The surface that this binder covers is a sheet of strands on the copper chaperone PCu(A)C from Burkholderiales. It is rich in methionines and aromatic side chains, with an arginine among them and loops along its edges. The binder is a helical miniprotein of 90 residues.

Target sequence: MTFISCLMTLLKEKFMKDLFVMFLLLMASASVRAEVTIDNPWVRATVPQQKFTGAFMQITSSTPARLVAAQSPVAEHLEIHEMKMESGVMKMREVPGLSILPGKVVQLSPGGYHVMFMGLKHQVKDGDMVPIKLIFERPDRQNEVVEIKAIARPLNAGSEKSE

Starting binder sequence: DEEIEKYIKEDLLFLYVLFKRRLEKAKEKGDLEEAEEAYKEFKLQIAIAFKEVKSKGISDEAKKYIKDMIKDFFEQIQELYEEIKKLLEQ

Modelled complex:
């Protein structure tokens, strides 16, 4: 084995180790970026020609986030709404966003916060899988987009244990 | 079973408020056709809800309560629709 061949082999090994470490650091950094989780998403099924419905789910996040918008190809637009009792009367109103704090489950339910579908293009039938794009603001970062498919159901069955 | 009953009640409340809001907006705009569409759709949804309650695994007492709740919501929506119809047909 010549002296030059031995030296080139040693330099090649060091270079490959440095590249491998850089690759591992890049992969580890990428894995930290998945922050928002959606559980048990569902949509209330409609009758023919119905223009409005709601979507419900549980949201968690490993970092602070705020749900600020939603989109779906099945409707003209989506809004974030709150059911609230005001002077003995239950009302719906739009909210500009919904904060998701680490360590807390945010429940979207028929009696609370929900995603309202407006201007439905077609009936949402029992058993349909409804695509929803949820847009989250994050501090000092680009928005996170979470795409889900929510099952349509005729009554609230998203948290039912039996049947 | 208490959880199933709770979710059914919340879903019925959501349905009621959704259609009440549609009727109120139709009244504000003077849009009788929209009010008639909303009322027709609500009646269909109530019929489906009534049928679905029969099939749920909850007590007979809970079913009776929920059916009474459905009837109460229907009566309130019907009254609102008739008010709008009377107002806008004048």
């Amino acid at each position: 084995m010549t002296f030059i061949s031995c030296l080139m082999t040693l330099l090649k090994e060091k270079f490959m180790k440095d590249l491998f470490v850089m690759f591992l650091l890049l992969m580890a950094s990428a894995s930290v970026r998945a922050e928002v989780t959606i559980d048990n998403p569902w949509v209330r099924a409609t009758v023919p020609q119905q223009k409005f419905t709601g979507a419900f789910m549980q949201i968690t996040s490993s970092t602070p986030a705020r749900l600020v918008a939603a989109q779906s190809p099945v409707a003209e637009h989506l809004e974030i709404h709150e059911m609230k009792m005001e002077s003995g009367v239950m009302k719906m109103r739009e909210v500009p966003g919904l904060s998701i704090l680490p360590g807390k489950v945010v429940q979207l339910s028929p009696g609370g916060y929900h995603v309202m579908f407006m201007g439905l293009k077609h009936q949402v039938k029992d058993g349909d899988m409804v695509p929803i794009k949820l847009i989250f603001e994050r501090p000092d970062r680009q928005n996170e987009v979470v795409e889900i498919k929510a099952i349509a159901r005729p009554l609230n069955a998203g948290s039912e244990k039996s049947e | 079973d208490e959880e199933i009953e709770k979710y059914i009640k919340e879903d019925l409340l959501f349905l009621y408020v959704l259609f009440k809001r549609r009727l109120e907006k139709a009244k504000e705009k003077g849009d009788l056709e929209e009010a008639e569409e909303a009322y027709k759709e609500f009646k269909l949804q109530i019929a489906i809800a009534f049928k679905e309650v029969k099939s749920k695994g909850i007590s007979d007492e809970a079913k009776k309560y929920i059916k009474d709740m459905i009837k109460d919501f229907f009566e309130q929506i019907q009254e609102l629709y008739e008010e709008i119809k009377k107002l806008l047909e004048q």

All structures and binding effects described here are computed predictions, not experimental findings.

At the start, the binder's first helix lays Leu13, Phe14, Val17 and Leu18 across the target's sheet, while its second helix brings Glu41, Leu44 and Gln45 to the target loop around Val47. Every change is in the binder, and each variant is compared with the working design, the best one so far.

The Glu3Tyr/Leu18Phe/Gln45Asp variant is predicted to bind far less tightly than the starting design. It has no dependable pose, so only the old contacts offer clues. Binder Leu18 rested on target Phe52 and Met116, Gln45 hydrogen-bonded to target Arg44, Gln50 and the Ala45 backbone, and Glu3 had no steady partner. A bulkier ring or a shorter, charged side chain could disturb this fit, but the effects cannot be separated.

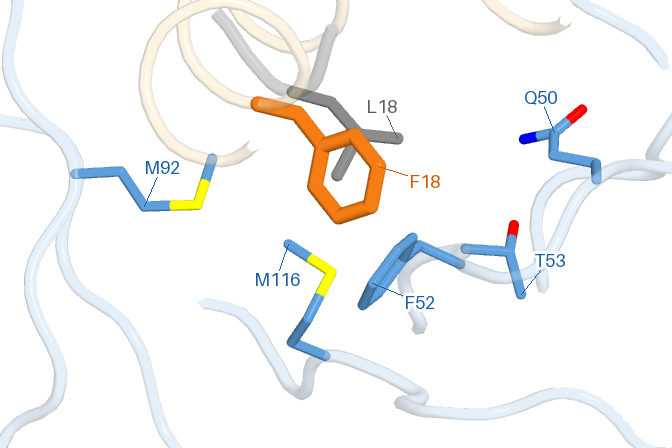
Leu18Phe near target Phe52 and Met116, with the old side chain gray, the new one orange and target residues blue. Here and below, any dashes link polar atoms that lie close in one sampled model; the text goes by what most predictions agree on, which may be fewer bonds.

The predicted verdict on Leu15Ser is steady binding. Leucine and serine both merely graze target Arg44, so the greasy side chain seems to contribute little here. The working design stays as it is.

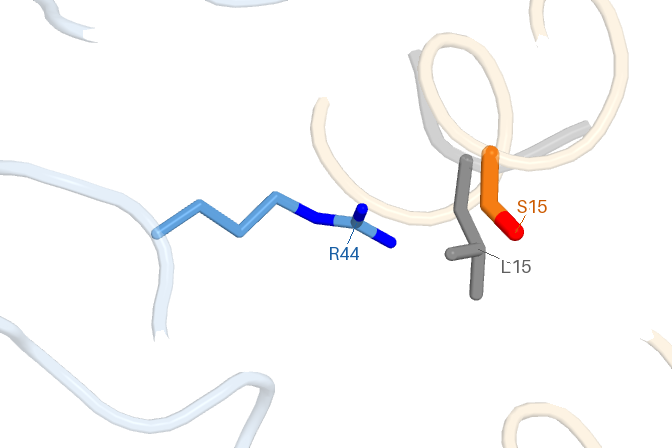
Leu15Ser beside target Arg44.

As for Lys20Tyr, it is expected to bind much like the working design, and is not kept. The lysine only brushed target Val89, and the tyrosine finds no lasting partner for its ring.

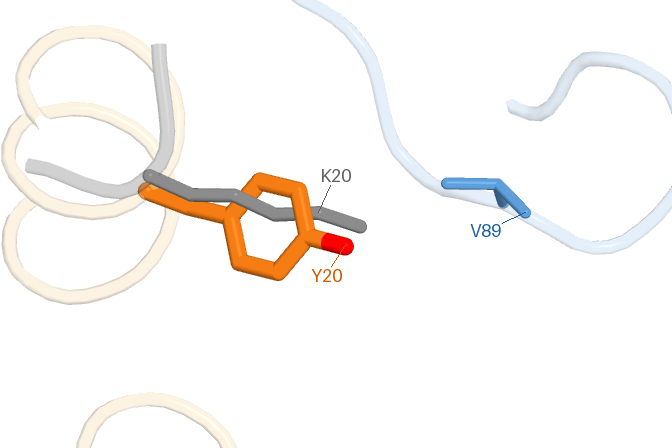
Lys20Tyr near target Val89.

Taken alone, Glu41Lys is predicted to weaken binding greatly, and the binder no longer settles into a clear pose. The glutamate lay against target Val47 and Gln50. A long, positive side chain may be unwelcome on a loop that also carries target Lys51.

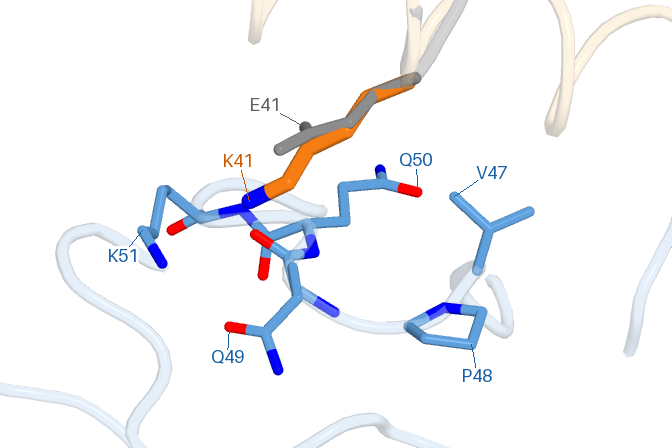
Glu41Lys laid onto the earlier design's pose, beside target Val47, Gln50 and Lys51.

For Ile8Phe/Glu41Asn/Gln45Asp, the computed verdict is weaker binding, with an uncertain pose. Binder Ile8 had touched target Leu155, and the other two residues met the Val47 loop. Gln45Asp has now appeared in two losing variants, which casts suspicion on it without isolating it.

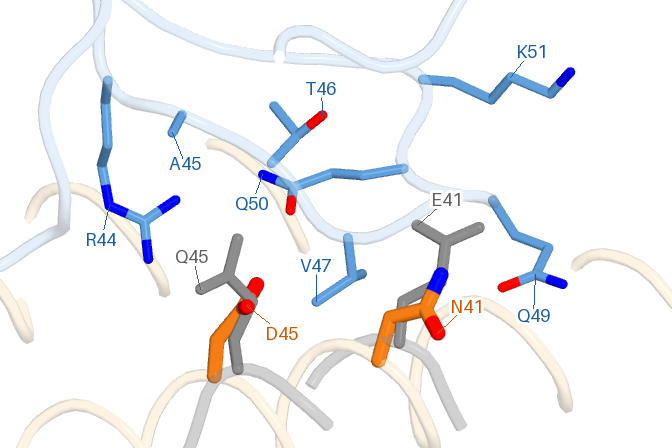
Gln45Asp and Glu41Asn near target Arg44, Val47 and Gln50.

With Val17Gly/Arg22Ala, modelled binding is about the same, and the working design stands. Glycine gives up the valine's packing on target Met83, Met90, Lys91 and Met92, while alanine still reaches target Phe52. Binder Leu18 and Lys25 pick up target Thr53 and Met118. Either the valine is dispensable or gains elsewhere mask its loss.

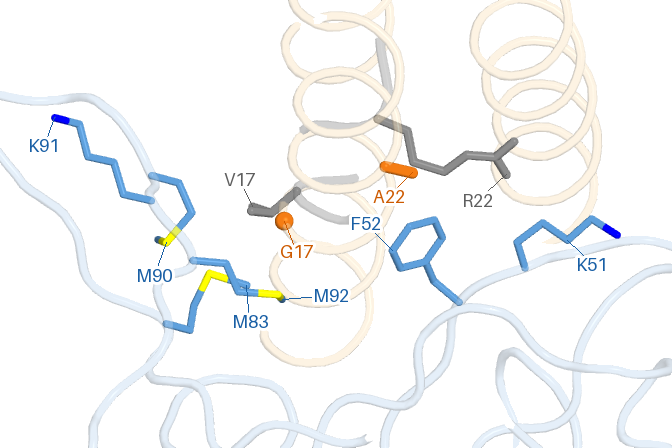
Val17Gly and Arg22Ala near target Phe52, Met83, Met90 and Met92.

The Leu18Lys/Leu44Ile/Lys56Ile variant is expected to bind much less tightly, and its placement is unreliable. It puts a charge where leucine met target Phe52 and Met116, reshapes the side chain on target Val47, and removes a salt bridge to target Glu160. Burying lysine among nonpolar groups is a plausible cost, though any of the three could contribute.

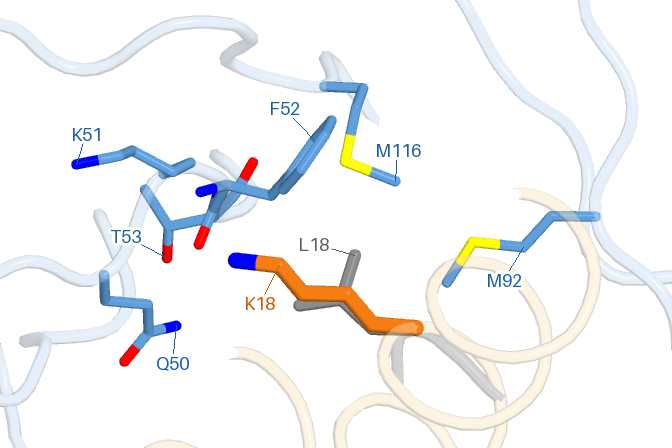
Leu18Lys laid onto the earlier design's pose, near target Phe52 and Met116.

The verdict on Tyr7Leu/Phe14Ile/Arg21Trp is a drop in predicted binding, with no trustworthy pose. Binder Tyr7 had leaned on target Asn156, and Arg21 was barely engaged. Phe14 was nestled among target residues including Gly54, Phe56, His114 and Met116. Isoleucine may fail to fill the space of that flat ring, but it is not tested alone.

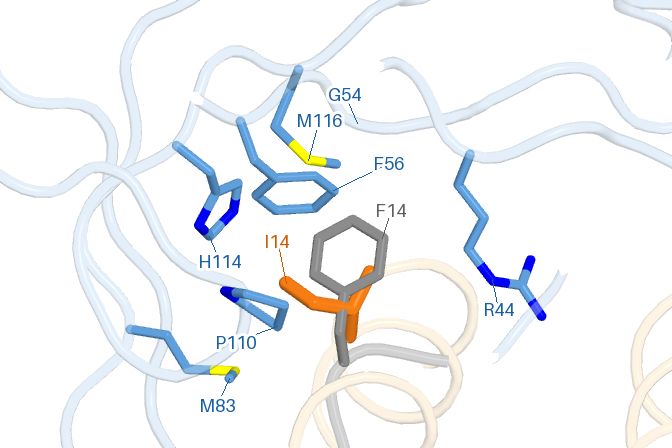
Phe14Ile among target Gly54, Phe56, His114 and Met116.

Turning to Ile4Thr/Arg21Phe, the prediction is tighter binding, and this becomes the working design. Where isoleucine had no steady contact, threonine touches target Ala157 and hydrogen-bonds to its backbone. Phe21, like the arginine, only skims target Met92 and Met118, though an uncharged ring may suit them better. Either change could be responsible.

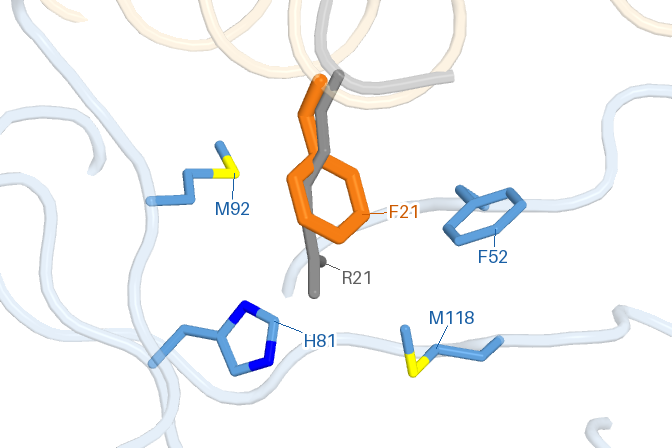
Arg21Phe near target Phe52, His81, Met92 and Met118.

On its own, Arg22Val is predicted to bind far more tightly, and it is carried forward. Both side chains pack against target Phe52, so the contacts do not explain the gain. Perhaps compact, nonpolar valine covers the ring without bringing a positive charge near target Lys51. Alanine also removed that charge, but it is smaller and came paired with Val17Gly.

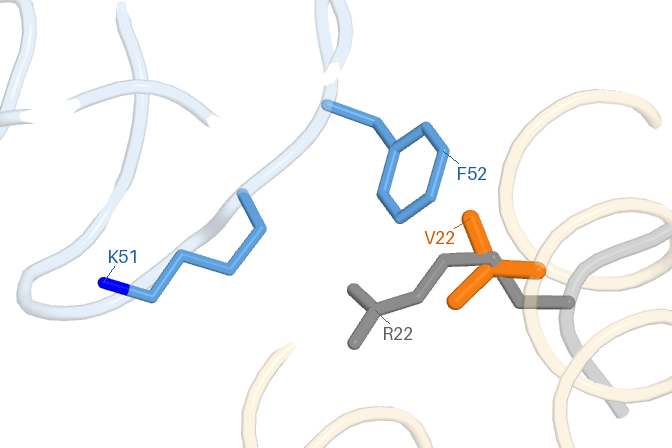
Arg22Val beside target Phe52 and Lys51.

For Phe19Leu, the modelled verdict is much weaker binding. The phenylalanine lay against target Gln50, which leucine does not reach, and binder Gln45 loses its hydrogen bond to that same residue. The ring may help hold this part of the interface in shape.

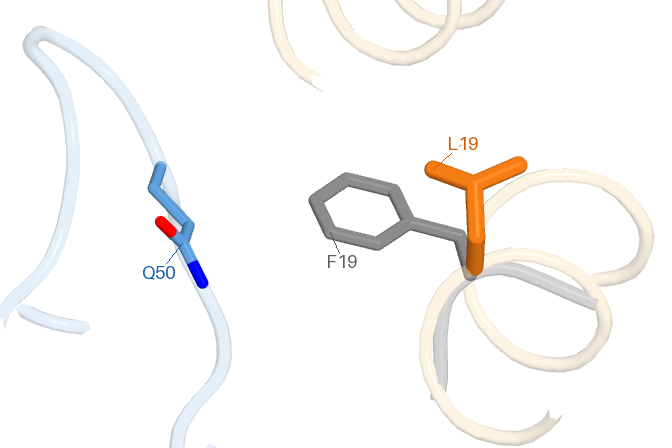
Phe19Leu near target Gln50.

As for Leu13Gly, predicted binding hardly moves, and the leucine stays. It packed on target Met83 and Met90, whereas glycine only brushes Met83. A visible contact is not necessarily an important one.

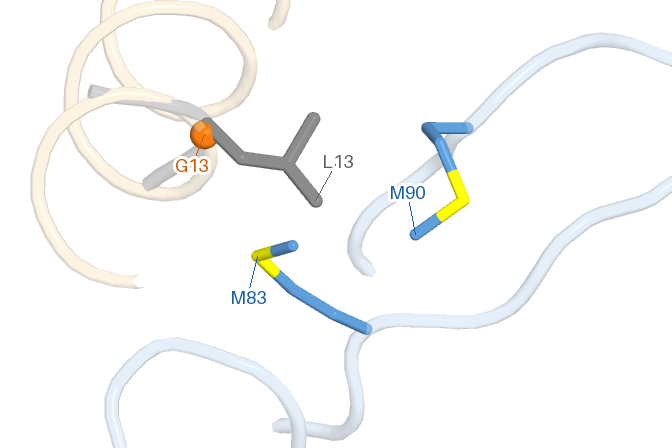
Leu13Gly near target Met83 and Met90.

The Ile8Val/Glu10Ala/Leu18Val variant is computed to bind far less tightly. Binder Val8 falls short of target Leu155, and Ala10 loses a faint touch on target Pro110 and Gly111. Val18 keeps target Met116 and meets Met92 but lets go of Phe52, while binder Phe19 slips off target Gln50. The shorter side chains probably loosen the packing in several places.

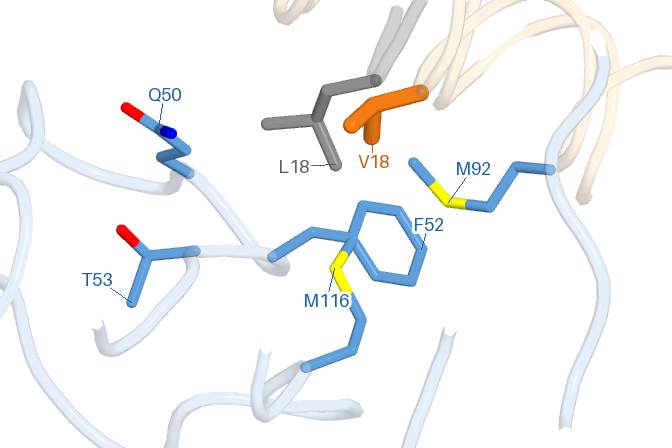
Leu18Val near target Phe52, Met92 and Met116.

The predicted verdict on Glu41Asn is improved binding, and it joins the working design. Asparagine keeps the contacts with target Val47 and Gln50 and adds a hydrogen bond to the Gln49 backbone. Its short, neutral amide can donate to a backbone carbonyl, as glutamate cannot. The earlier loss involving Asn41 may therefore have come from its companion changes or the older background.

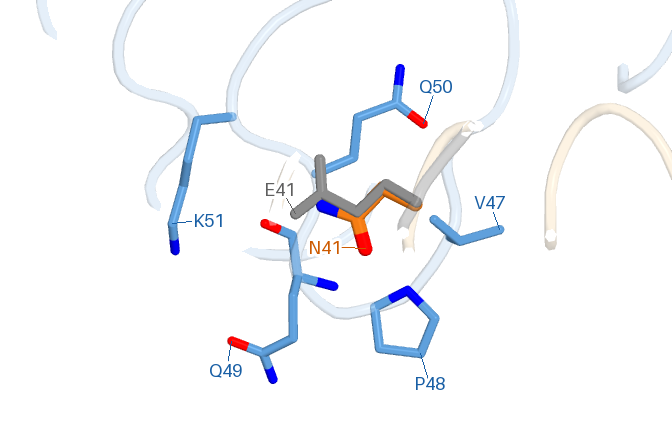
Glu41Asn beside target Val47, Gln49 and Gln50.

With Leu15Arg/Glu37Arg, binding is expected to stay about level, and neither change is kept. Binder Leu15 by now packs on target Arg44. Arginine there hydrogen-bonds to the target's Leu155 backbone but puts like charges close together, so benefit and cost may cancel. Arg37 keeps the glutamate's contact with target Gln49 and adds Lys51.

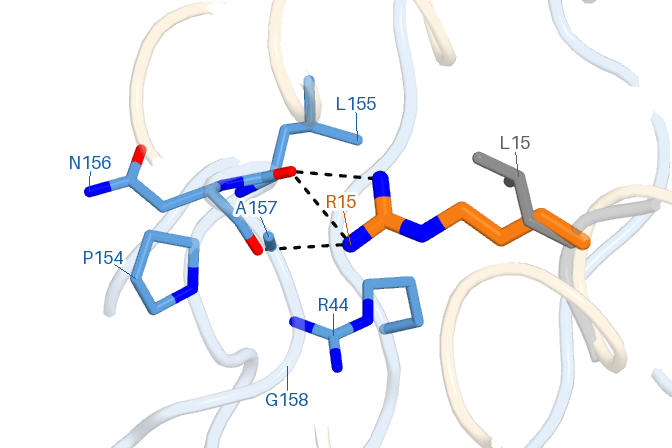
Leu15Arg near target Arg44 and Leu155.

The Leu15Asp/Lys25Leu/Leu44Gln variant is predicted to bind more tightly and becomes the working design. Binder Asp15 forms a salt bridge with target Arg44, taking over from binder Asp11, which now hydrogen-bonds to the target's Asn156 backbone. Leu25 packs on target Phe52, where lysine had no steady contact, and Gln44 retains the contact with target Val47. The charge pairing and added nonpolar cover both make chemical sense, but neither is isolated.

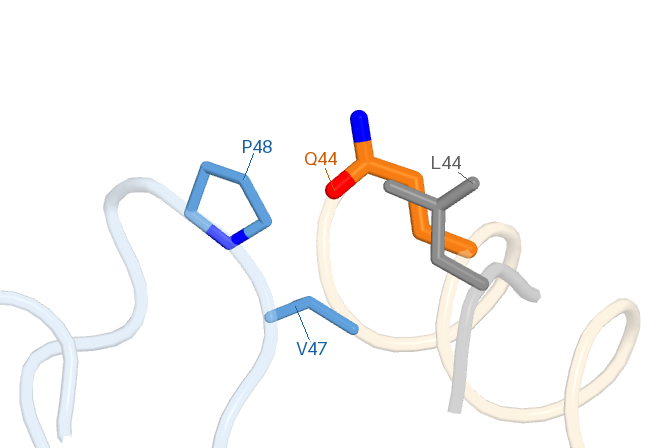
Leu44Gln beside target Val47 and Pro48.

For Glu52Thr, the computed verdict is little change, and it is not adopted. Both side chains rest on target Leu155, suggesting that this contact does not depend on the binder's negative charge.

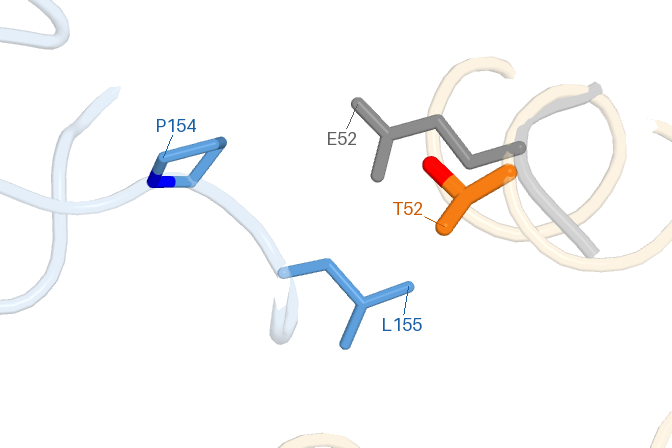
Glu52Thr near target Pro154 and Leu155.

As for Ile77Gly, it is predicted to bind like the working design, which is retained. The position lies in the binder's third helix, and neither residue makes steady contact with the target. Binder Asp11 regains its salt bridge to target Arg44, but such remote shifts bring no net gain.

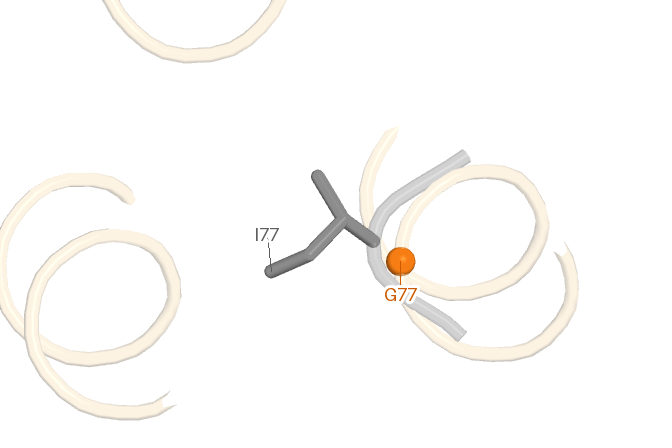
Ile77Gly, with no target residue close enough to be drawn.

The best design overall carries Ile4Thr/Leu15Asp/Arg21Phe/Arg22Val/Lys25Leu/Glu41Asn/Leu44Gln. It is predicted to bind far more tightly than the starting design, with a confidently modelled interface.

Final binder sequence: DEETEKYIKEDLLFDYVLFKFVLELAKEKGDLEEAEEAYKNFKQQIAIAFKEVKSKGISDEAKKYIKDMIKDFFEQIQELYEEIKKLLEQ

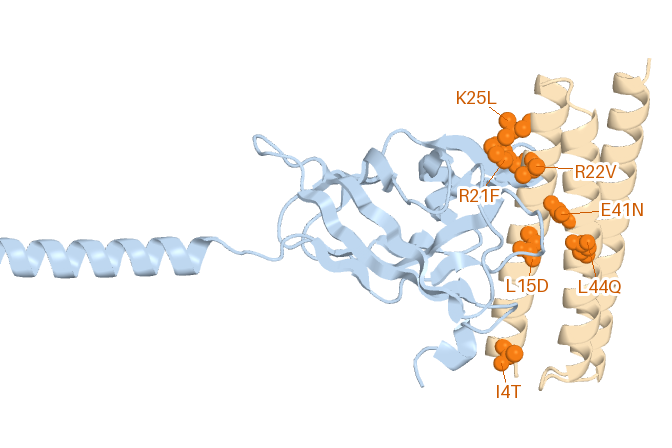
The final complex, with the target pale blue, the binder pale orange and side chains that differ from the start as orange spheres.

The predictions favor a nonpolar face on the binder's first helix. Phe14 sits against target Phe56 and His114, Leu18 against Phe52 and Met116, and Phe21 ends up packed on His81, Met92 and Met116. Every variant replacing binder Phe14 or Leu18 fares worse, though always with other changes present. The clearest single lessons in this helix are a compact valine at binder position 22, facing target Phe52 alongside Leu25, and an aromatic ring at 19, against target Gln50.

Around that face, the predictions favor well-matched polar groups: asparagine at binder position 41 for the target's Gln49 backbone and, less certainly, aspartate at 15 for target Arg44 and glutamine retained at 45. Binder positions 13, 20, 52 and 77 tolerate the changes tried. They argue against lysine at binder position 41 and leucine at 19, and counsel caution over adding charge or altering size at 18.